Designing a nanobody against a Mesorhizobium DnaA domain protein

The target is a Mesorhizobium protein containing a domain like the C-terminal domain of the chromosomal replication initiator DnaA.

Target sequence: MKRVAEKSRPKRVATTLHAMIKQRGIPEWVRQIVRETCIEYGVPMVRVLGACRRAEVCLARYAAIYRVKHIRRRASAKKIGEWFGRDHTSVFFALARHAEITGRPSLTRYALVSCANPKRRPKPRKIR

The site combines a helical surface (E28, W29, Q32, I33, E36, E40, R67, H70, I71) with loop residues R72 to R74 and R104 to L107. The binder is a nanobody, numbered sequentially along its chain rather than by an antibody scheme.

Starting nanobody: EVQLVESGGGLVQAGGSLRLSCVASGINIRNADLAWYRQPPGNERDWVATIFPKFTVYADSVKGRFTVSRDNAKNTLYLQMNSLEPEDTATYYCWDLDRDIWGQGTLVTVSS

Here is the predicted structure of the unmutated complex.
């Protein structure tokens, strides 16, 4: 006979972070960015991938999202949102907010046009 | 004007090693976000690795085989490639993420 209490306690604690990573299909390189960003900001990874709204956690989340998008400009805001447990509107906000806070380039324009491809860069991008 | 120039490409046997260089001018690479991308013949470009000031991230396909480093004195980014396989054959590009500046590329051919 399976015990109900057994399944609820260890699975909930162990699976909060691990289950989010597995369920969302978060790639290793994205996990590495989140991990390193969390170390830099001094916040737990589970809170960045979770629903926490504390200011320091949000700043780390914005930074991690920005770094992911910066590396993979062709990744959609929807796909990045799936990894972070957010909708695409929240991803656009994070990108804009991090760029504003840090004075770094906006990535929302690049997310829509894929300007990072060397073969395609000189032809159409700035003419839109 | 910012320029990135890659070098060190060539023909290498499978299992071999090769080190690519990307010499930067017009910027200080010390705190720059820099990346390596590659374009296999007839295919779209693919991300290889990105170095941030405090850490480096690798594509899953190259992790453990490739290492990125920077030499601030020479203003140069390196890509050390070990255990090369034929699927690593590509033109390799250096990229400055914030400035959106690409190098001209260096060809690596891995033969079996």
């Amino acid at each position: 006979m399976k015990r109900v209490a057994e399944k609820s306690r260890p699975k909930r604690v162990a699976t909060t972070l691990h289950a989010m990573i597995k369920q969302r299909g978060i790639p290793e390189w994205v996990r590495q960015i989140v991990r390193e960003t969390c170390i830099e900001y001094g916040v737990p990874m589970v809170r960045v991938l979770g629903a926490c709204r504390r200011a320091e956690v949000c700043l780390a989340r914005y930074a991690a999202i920005y770094r992911v998008k910066h590396i993979r400009r062709r990744a959609s805001a929807k796909k990045i949102g799936e990894w972070f447990g957010r909708d695409h509107t929240s991803v656009f906000f994070a990108l804009a907010r991090h760029a504003e806070i840090t004075g770094r380039p906006s990535l929302t324009r690049y997310a829509l046009v894929s300007c990072a491809n060397p073969k395609r860069r000189p032809k159409p991008r700035k003419i839109r | 004007e910012v320029q990135l120039v890659e070098s060190g490409g060539g023909l290498v046997q499978a299992g071999g090693s090769l080190r690519l260089s990307c010499v930067a001018s017009g910027i200080n690479i010390r705190n720059a976000d820099l990346a390596w991308y590659r374009q296999p013949p007839g295919n779209e470009r693919d991300w290889v690795a990105t170095i941030f000031p405090k850490f480096t991230v690798y594509a899953d396909s190259v992790k453990g085989r490739f290492t990125v480093s920077r030499d601030n004195a020479k203003n140069t980014l390196y890509l050390q490639m070990n255990s090369l396989e034929p699927e690593d054959t590509a033109t390799y590009y250096c990229w400055d993420l914030d400035r959106d500046i690409w190098g001209q590329g260096t060809l690596v051919t891995v033969s079996s």

All structures and judgments of binding here are computed; none is measured. Each step makes substitutions in the template, the best design so far, and is compared with it.

1. What does F55->R + W95->L do? The nanobody's F55, in CDR2, lies against target E36 and R67, while W95, in CDR3, rests on target R73. The design ranks far worse. The nanobody repositions, and R55 forms a salt bridge with E36, but L95 has no lasting contact. The new charge pair probably cannot replace the lost aromatic surfaces, though either substitution could be responsible.

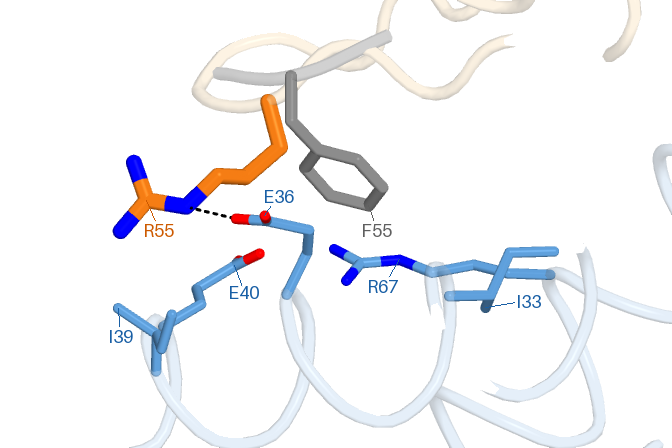
F55->R is shown near target E36, E40 and R67, with the old side chain gray, the new one orange and target residues blue. Dashes in these pictures mark polar contacts in a single prediction; a bond that most other predictions lack is treated as absent in the text.

2. How does D33->I + F52->V fare? In CDR1, D33 forms a salt bridge with target R104; in CDR2, F52 leans on target R67 and I71. The modelled interaction gets much weaker, and the nanobody can no longer be placed reliably. Removing a charge partner and shrinking a ring are both plausible causes, which this step cannot separate.

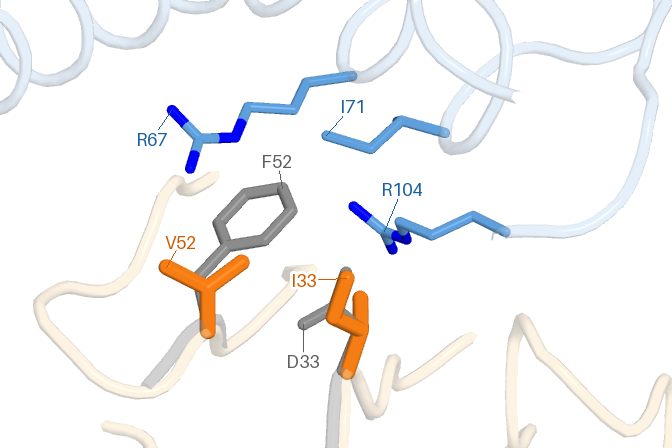
D33->I + F52->V is laid onto the earlier design's pose, beside target R67, I71 and R104.

3. What comes of T56->E? This CDR2 threonine only grazes target Q32. The design ranks better and becomes the template. The nanobody settles a little differently, and E56 makes a backbone hydrogen bond to Q32. Since the target is rich in basic residues, the added negative charge may also help at a distance.

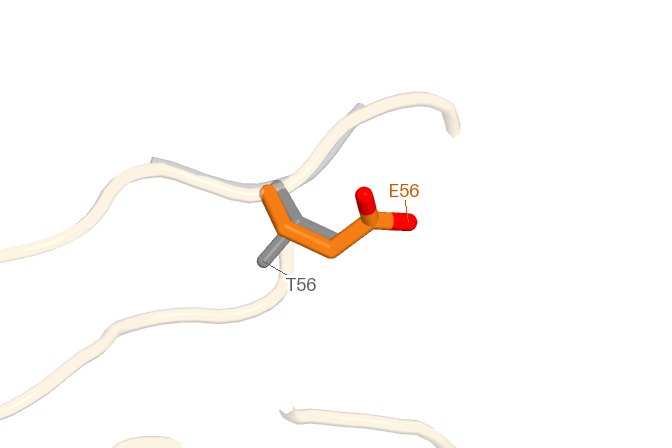
T56->E is shown with no target residue close enough to draw.

4. What happens with L97->F? In CDR3, L97 touches target H70 and makes backbone hydrogen bonds to H70 and R73. The predicted interaction weakens. F97 meets target Y66, H70 and L107 in an altered pose, without those hydrogen bonds. Framework K63 gains a hydrogen bond to target Q32, but framework Y37 loses its bond to the backbone of target I71. In this template, fitting the ring seems to disturb more than it adds.

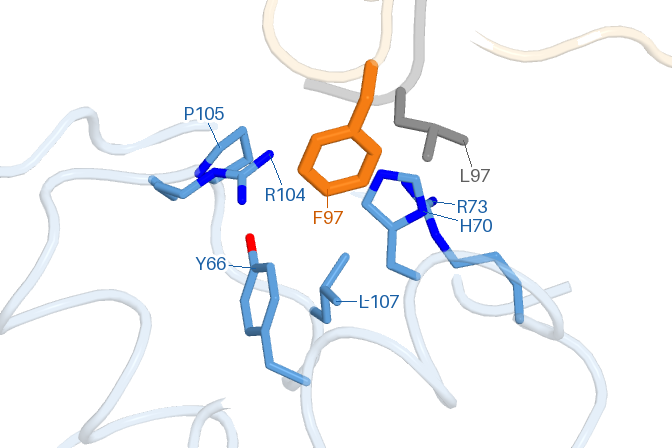
L97->F is shown among target Y66, H70, R73 and L107.

5. What is the effect of D100->Y? The CDR3 aspartate forms a salt bridge with target R73. The ranking is about the same, so the template stays. The nanobody moves, and Y100 lies against R73. A ring alongside an arginine can be favorable, and here it may roughly offset the lost salt bridge.

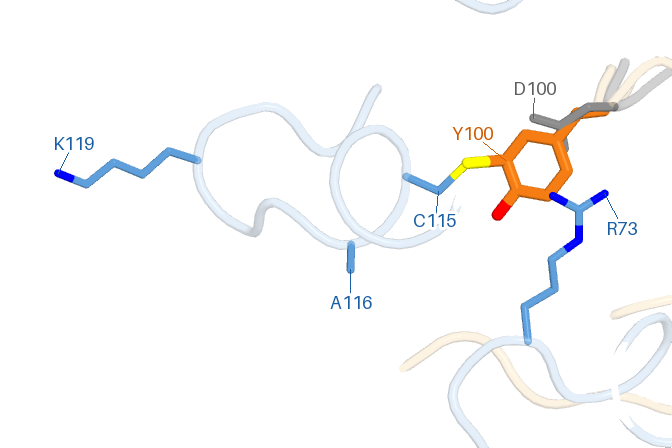
D100->Y is shown with target R73, C115, A116 and K119.

6. Where does F52->Y + D100->R lead? The nanobody's F52 contacts target R67 and I71, and D100 pairs with target R73. The modelled interaction gets stronger, and both substitutions enter the template. Y52 keeps only R67, R100 brings a positive charge near the positive R73, and L97 loses its backbone hydrogen bond to R73. These contacts do not explain the gain, and neither substitution can be credited alone.

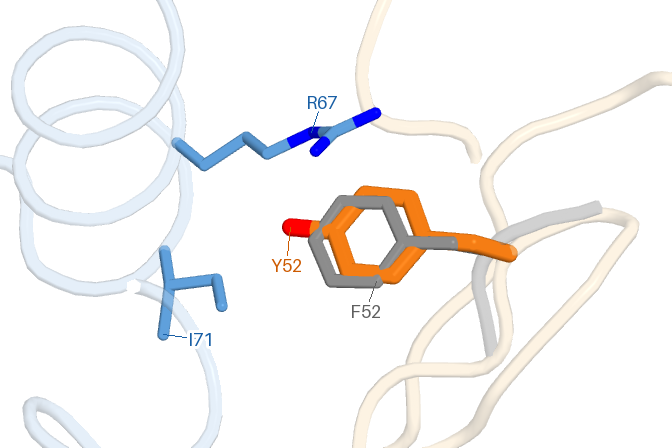
F52->Y is shown beside target R67 and I71.

7. What about E56->T, which restores the starting residue? In the current template, E56 only brushes target Q32. This version ranks worse. T56 is just as marginal a contact, while framework D60 loses its hydrogen bond to the backbone of target E28. As in step 3, glutamate is preferred, perhaps through charge or an indirect effect on how the nanobody sits.

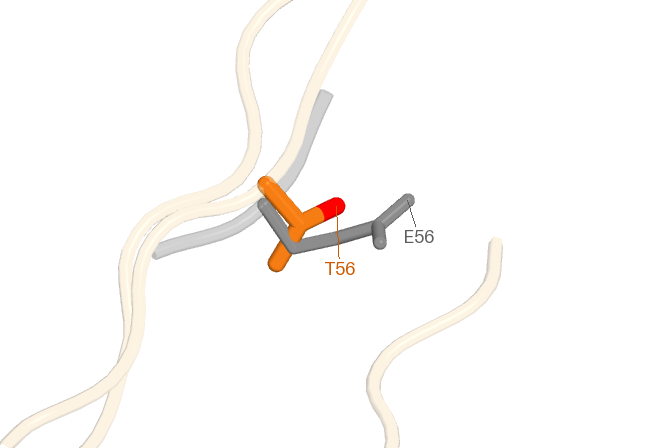
E56->T is shown without target residues, as none is near enough to draw.

8. How does F55->Y play out? The CDR2 ring sits against target E36 and R67. The predicted interaction becomes far weaker. Y55 keeps E36, but both it and Y52 lose R67, while K63 gains contact with target E28. The added hydroxyl may not fit here, pushing CDR2 away from R67. Position 55 also loses that arginine in step 1.

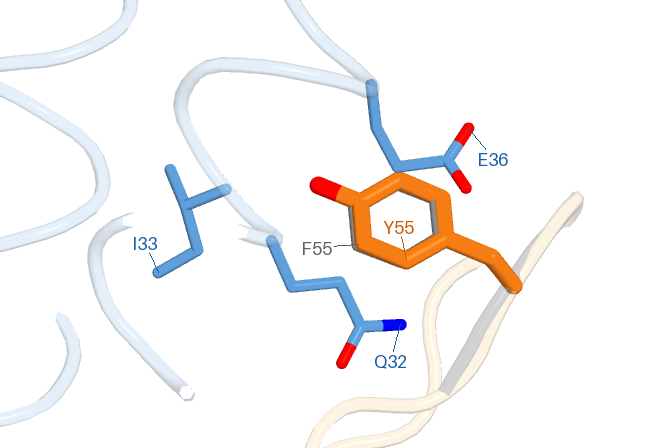
F55->Y is shown near target Q32, I33 and E36, with the old binder laid onto the new pose.

9. What follows from Y52->F + D98->T? Y52 rests on target R67, while D98, in CDR3, forms a salt bridge with target R104 and touches P105. The design ranks worse. F52 regains I71 and T98 keeps P105, but the salt bridge is gone. Elsewhere, the nanobody's D33 and K54 reach target H70 and E40 respectively, and D60 loses its bond to E28. The missing charge is a plausible cause, though the change at 52 may contribute.

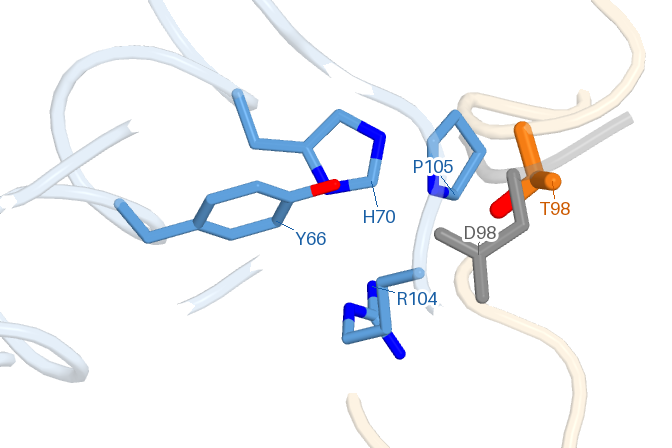
D98->T is shown with target H70, R104 and P105.

10. What does Y52->W bring? The template's tyrosine lies along target R67. The modelled interaction gets weaker, even though W52 reaches I33 and I71 as well as R67. The contacts offer no clear explanation; the larger ring may simply fit this spot less comfortably.

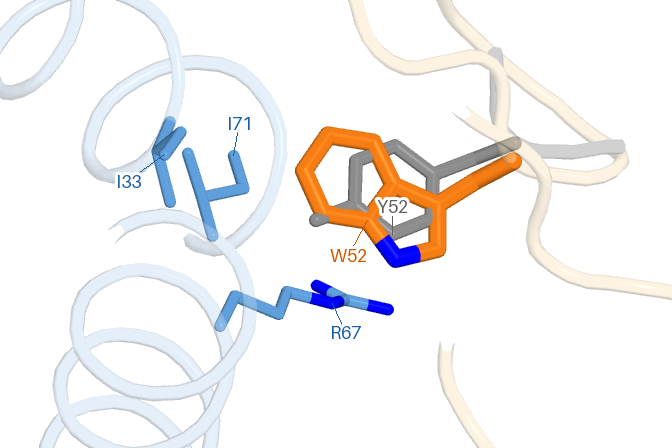
Y52->W is shown against target I33, R67 and I71.

11. How does L97->F fare now that Y52 and R100 are present? Here L97 touches target H70 and makes a backbone hydrogen bond to it. The design ranks better, and F97 joins the template. The ring lies against H70 and I71. Y52 gains contact and a hydrogen bond with H70, and R100 bonds to the backbone of target S106, although D60 lets go of E28. The contrast with step 4 suggests that the ring's value depends on Y52, R100 or both.

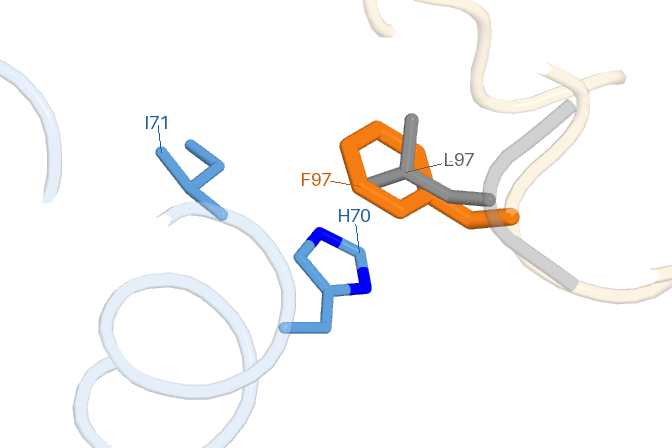
L97->F is shown next to target H70 and I71.

12. What is the result of Y52->S? The tyrosine now rests against target R67 and H70 and hydrogen-bonds to H70. The ranking falls sharply, and no dependable binding position emerges. Serine keeps a hydroxyl, but is probably too short to deliver it to H70 or fill the ring's space.

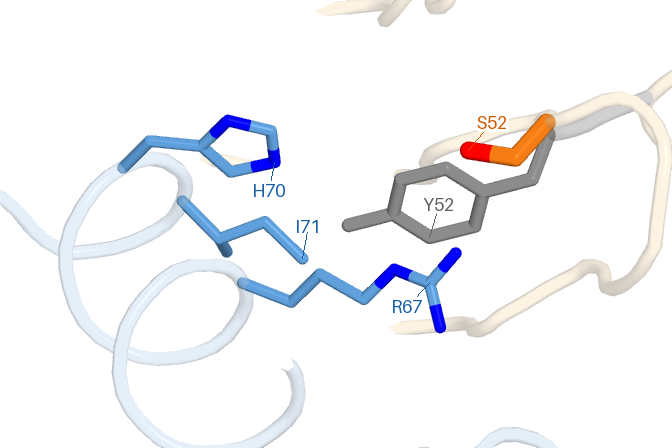
Y52->S is laid onto the earlier design's pose, near target R67, H70 and I71.

13. What happens with R100->F? The CDR3 arginine sits near target R73 and hydrogen-bonds to the backbone of S106. The predicted interaction is much weaker. F100 touches P105 instead, and T50 in CDR2 loses target I71. Phenylalanine's side chain cannot donate a hydrogen bond, which may matter in this template. Tyrosine is tolerated in step 5, but there it replaces aspartate in different surroundings.

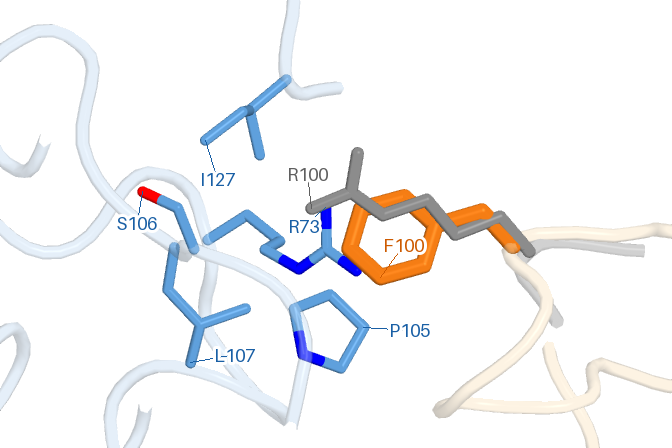
R100->F is shown with target R73, P105, S106 and L107.

14. Where does Y52->L leave the design? Y52 contacts target R67 and H70, with a hydrogen bond to the latter. The variant ranks worse. L52 only skims H70 and I71. The nanobody's D33 gains a hydrogen bond to H70 and K54 a salt bridge with E40, but K63 loses its salt bridge with E28, D98 loses P105, and R100 loses S106. Leucine seems to supply some useful bulk without matching tyrosine's fit.

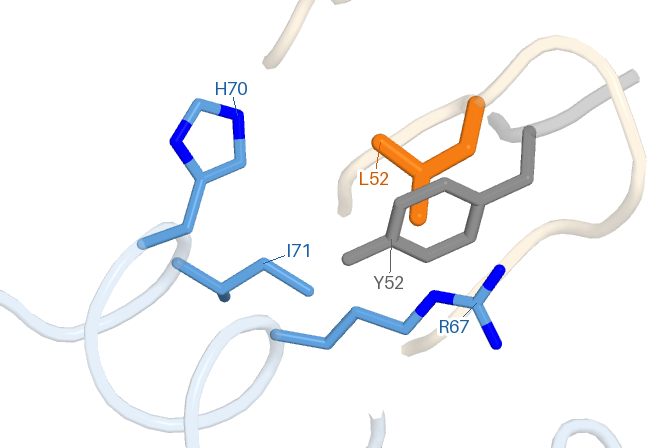
Y52->L is shown beside target R67, H70 and I71.

15. What does D33->N + D98->N do? Both nanobody aspartates form salt bridges with target R104, and D98 also touches P105. The modelled interaction weakens greatly, leaving the nanobody's placement uncertain. Asparagine is similar in shape but neutral, so negative charge around R104 is probably important. The share of each aspartate remains unknown.

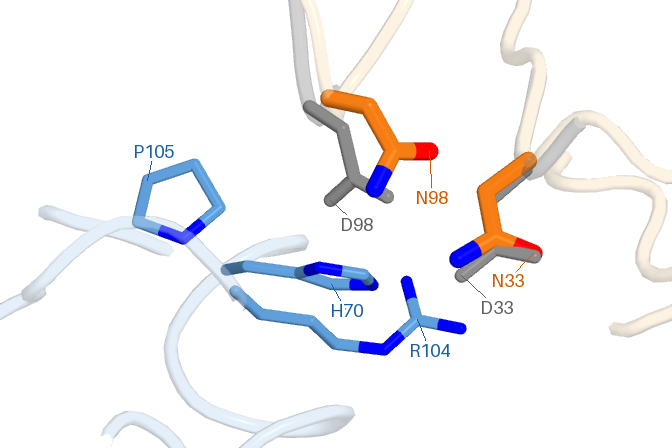
D33->N + D98->N is laid onto the earlier design's pose, with target H70, R104 and P105.

16. What comes of E56->D? The CDR2 glutamate makes only glancing contact with target Q32. The ranking holds about level, and the template keeps E56. D56 makes a backbone hydrogen bond to Q32 without evident benefit, suggesting that charge matters more here than that bond or side-chain length.

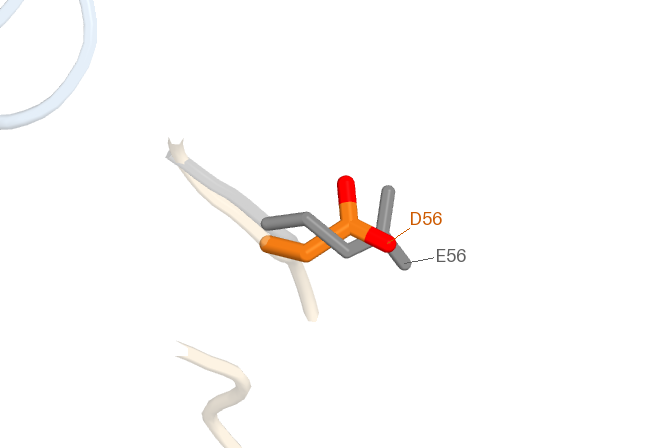
E56->D is shown with no target residue within drawing range.

17. How does D98->E fare? The CDR3 aspartate pairs with target R104 and touches P105. The predicted interaction is essentially unchanged, so D98 stays. E98 keeps the salt bridge but not the P105 contact, which suggests that the charge is the more valuable feature.

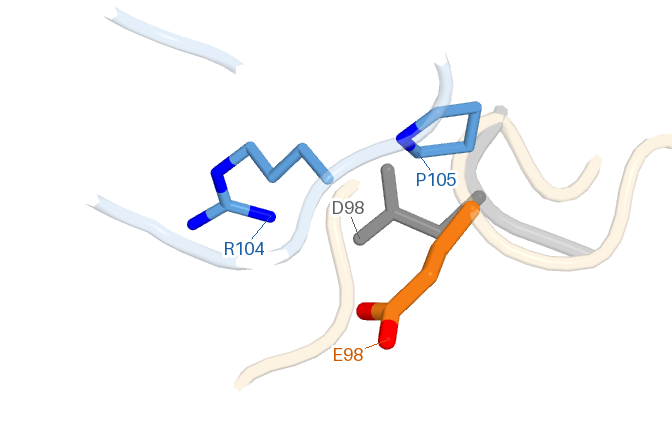
D98->E is shown next to target R104 and P105.

The best design overall comes from step 11 and carries F52->Y + T56->E + L97->F + D100->R. It ranks far better than the starting nanobody, and its interface is predicted with confidence.

Final nanobody: EVQLVESGGGLVQAGGSLRLSCVASGINIRNADLAWYRQPPGNERDWVATIYPKFEVYADSVKGRFTVSRDNAKNTLYLQMNSLEPEDTATYYCWDFDRRIWGQGTLVTVSS

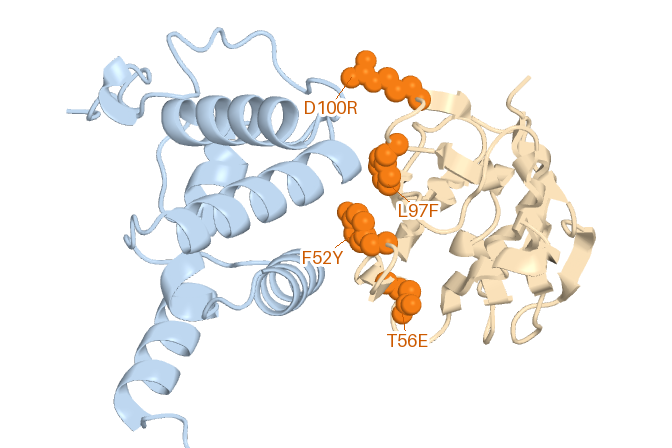
The whole final complex shows the target in pale blue and the nanobody in pale orange, with side chains that differ from the start as orange spheres.

What does this target want from a binder? On its helical surface, the predictions favor closely fitted aromatic rings: F55 against target E36 and R67, Y52 against R67 and H70, and F97 against H70 and I71, the last paying off only in the template with Y52 and R100. At target R104 they favor acids, with D33 and either aspartate or glutamate at 98. They also prefer an acid at 56, despite its slight contact, and arginine over phenylalanine at 100, where it reaches the backbone of S106.

Several supporting contacts go untested by substitution. The nanobody's W47, T50 and V57 together cover target W29, I33 and I71, and Y37 hydrogen-bonds to the I71 backbone. Framework E44, D46 and K63 form salt bridges with target R74, R72 and E28 respectively.

The predictions argue against smaller or bulkier replacements for Y52, a hydroxyl on the ring at 55, and neutralizing the acids around R104. They favor judging each substitution with its neighbors, since a new contact can cost others across the interface.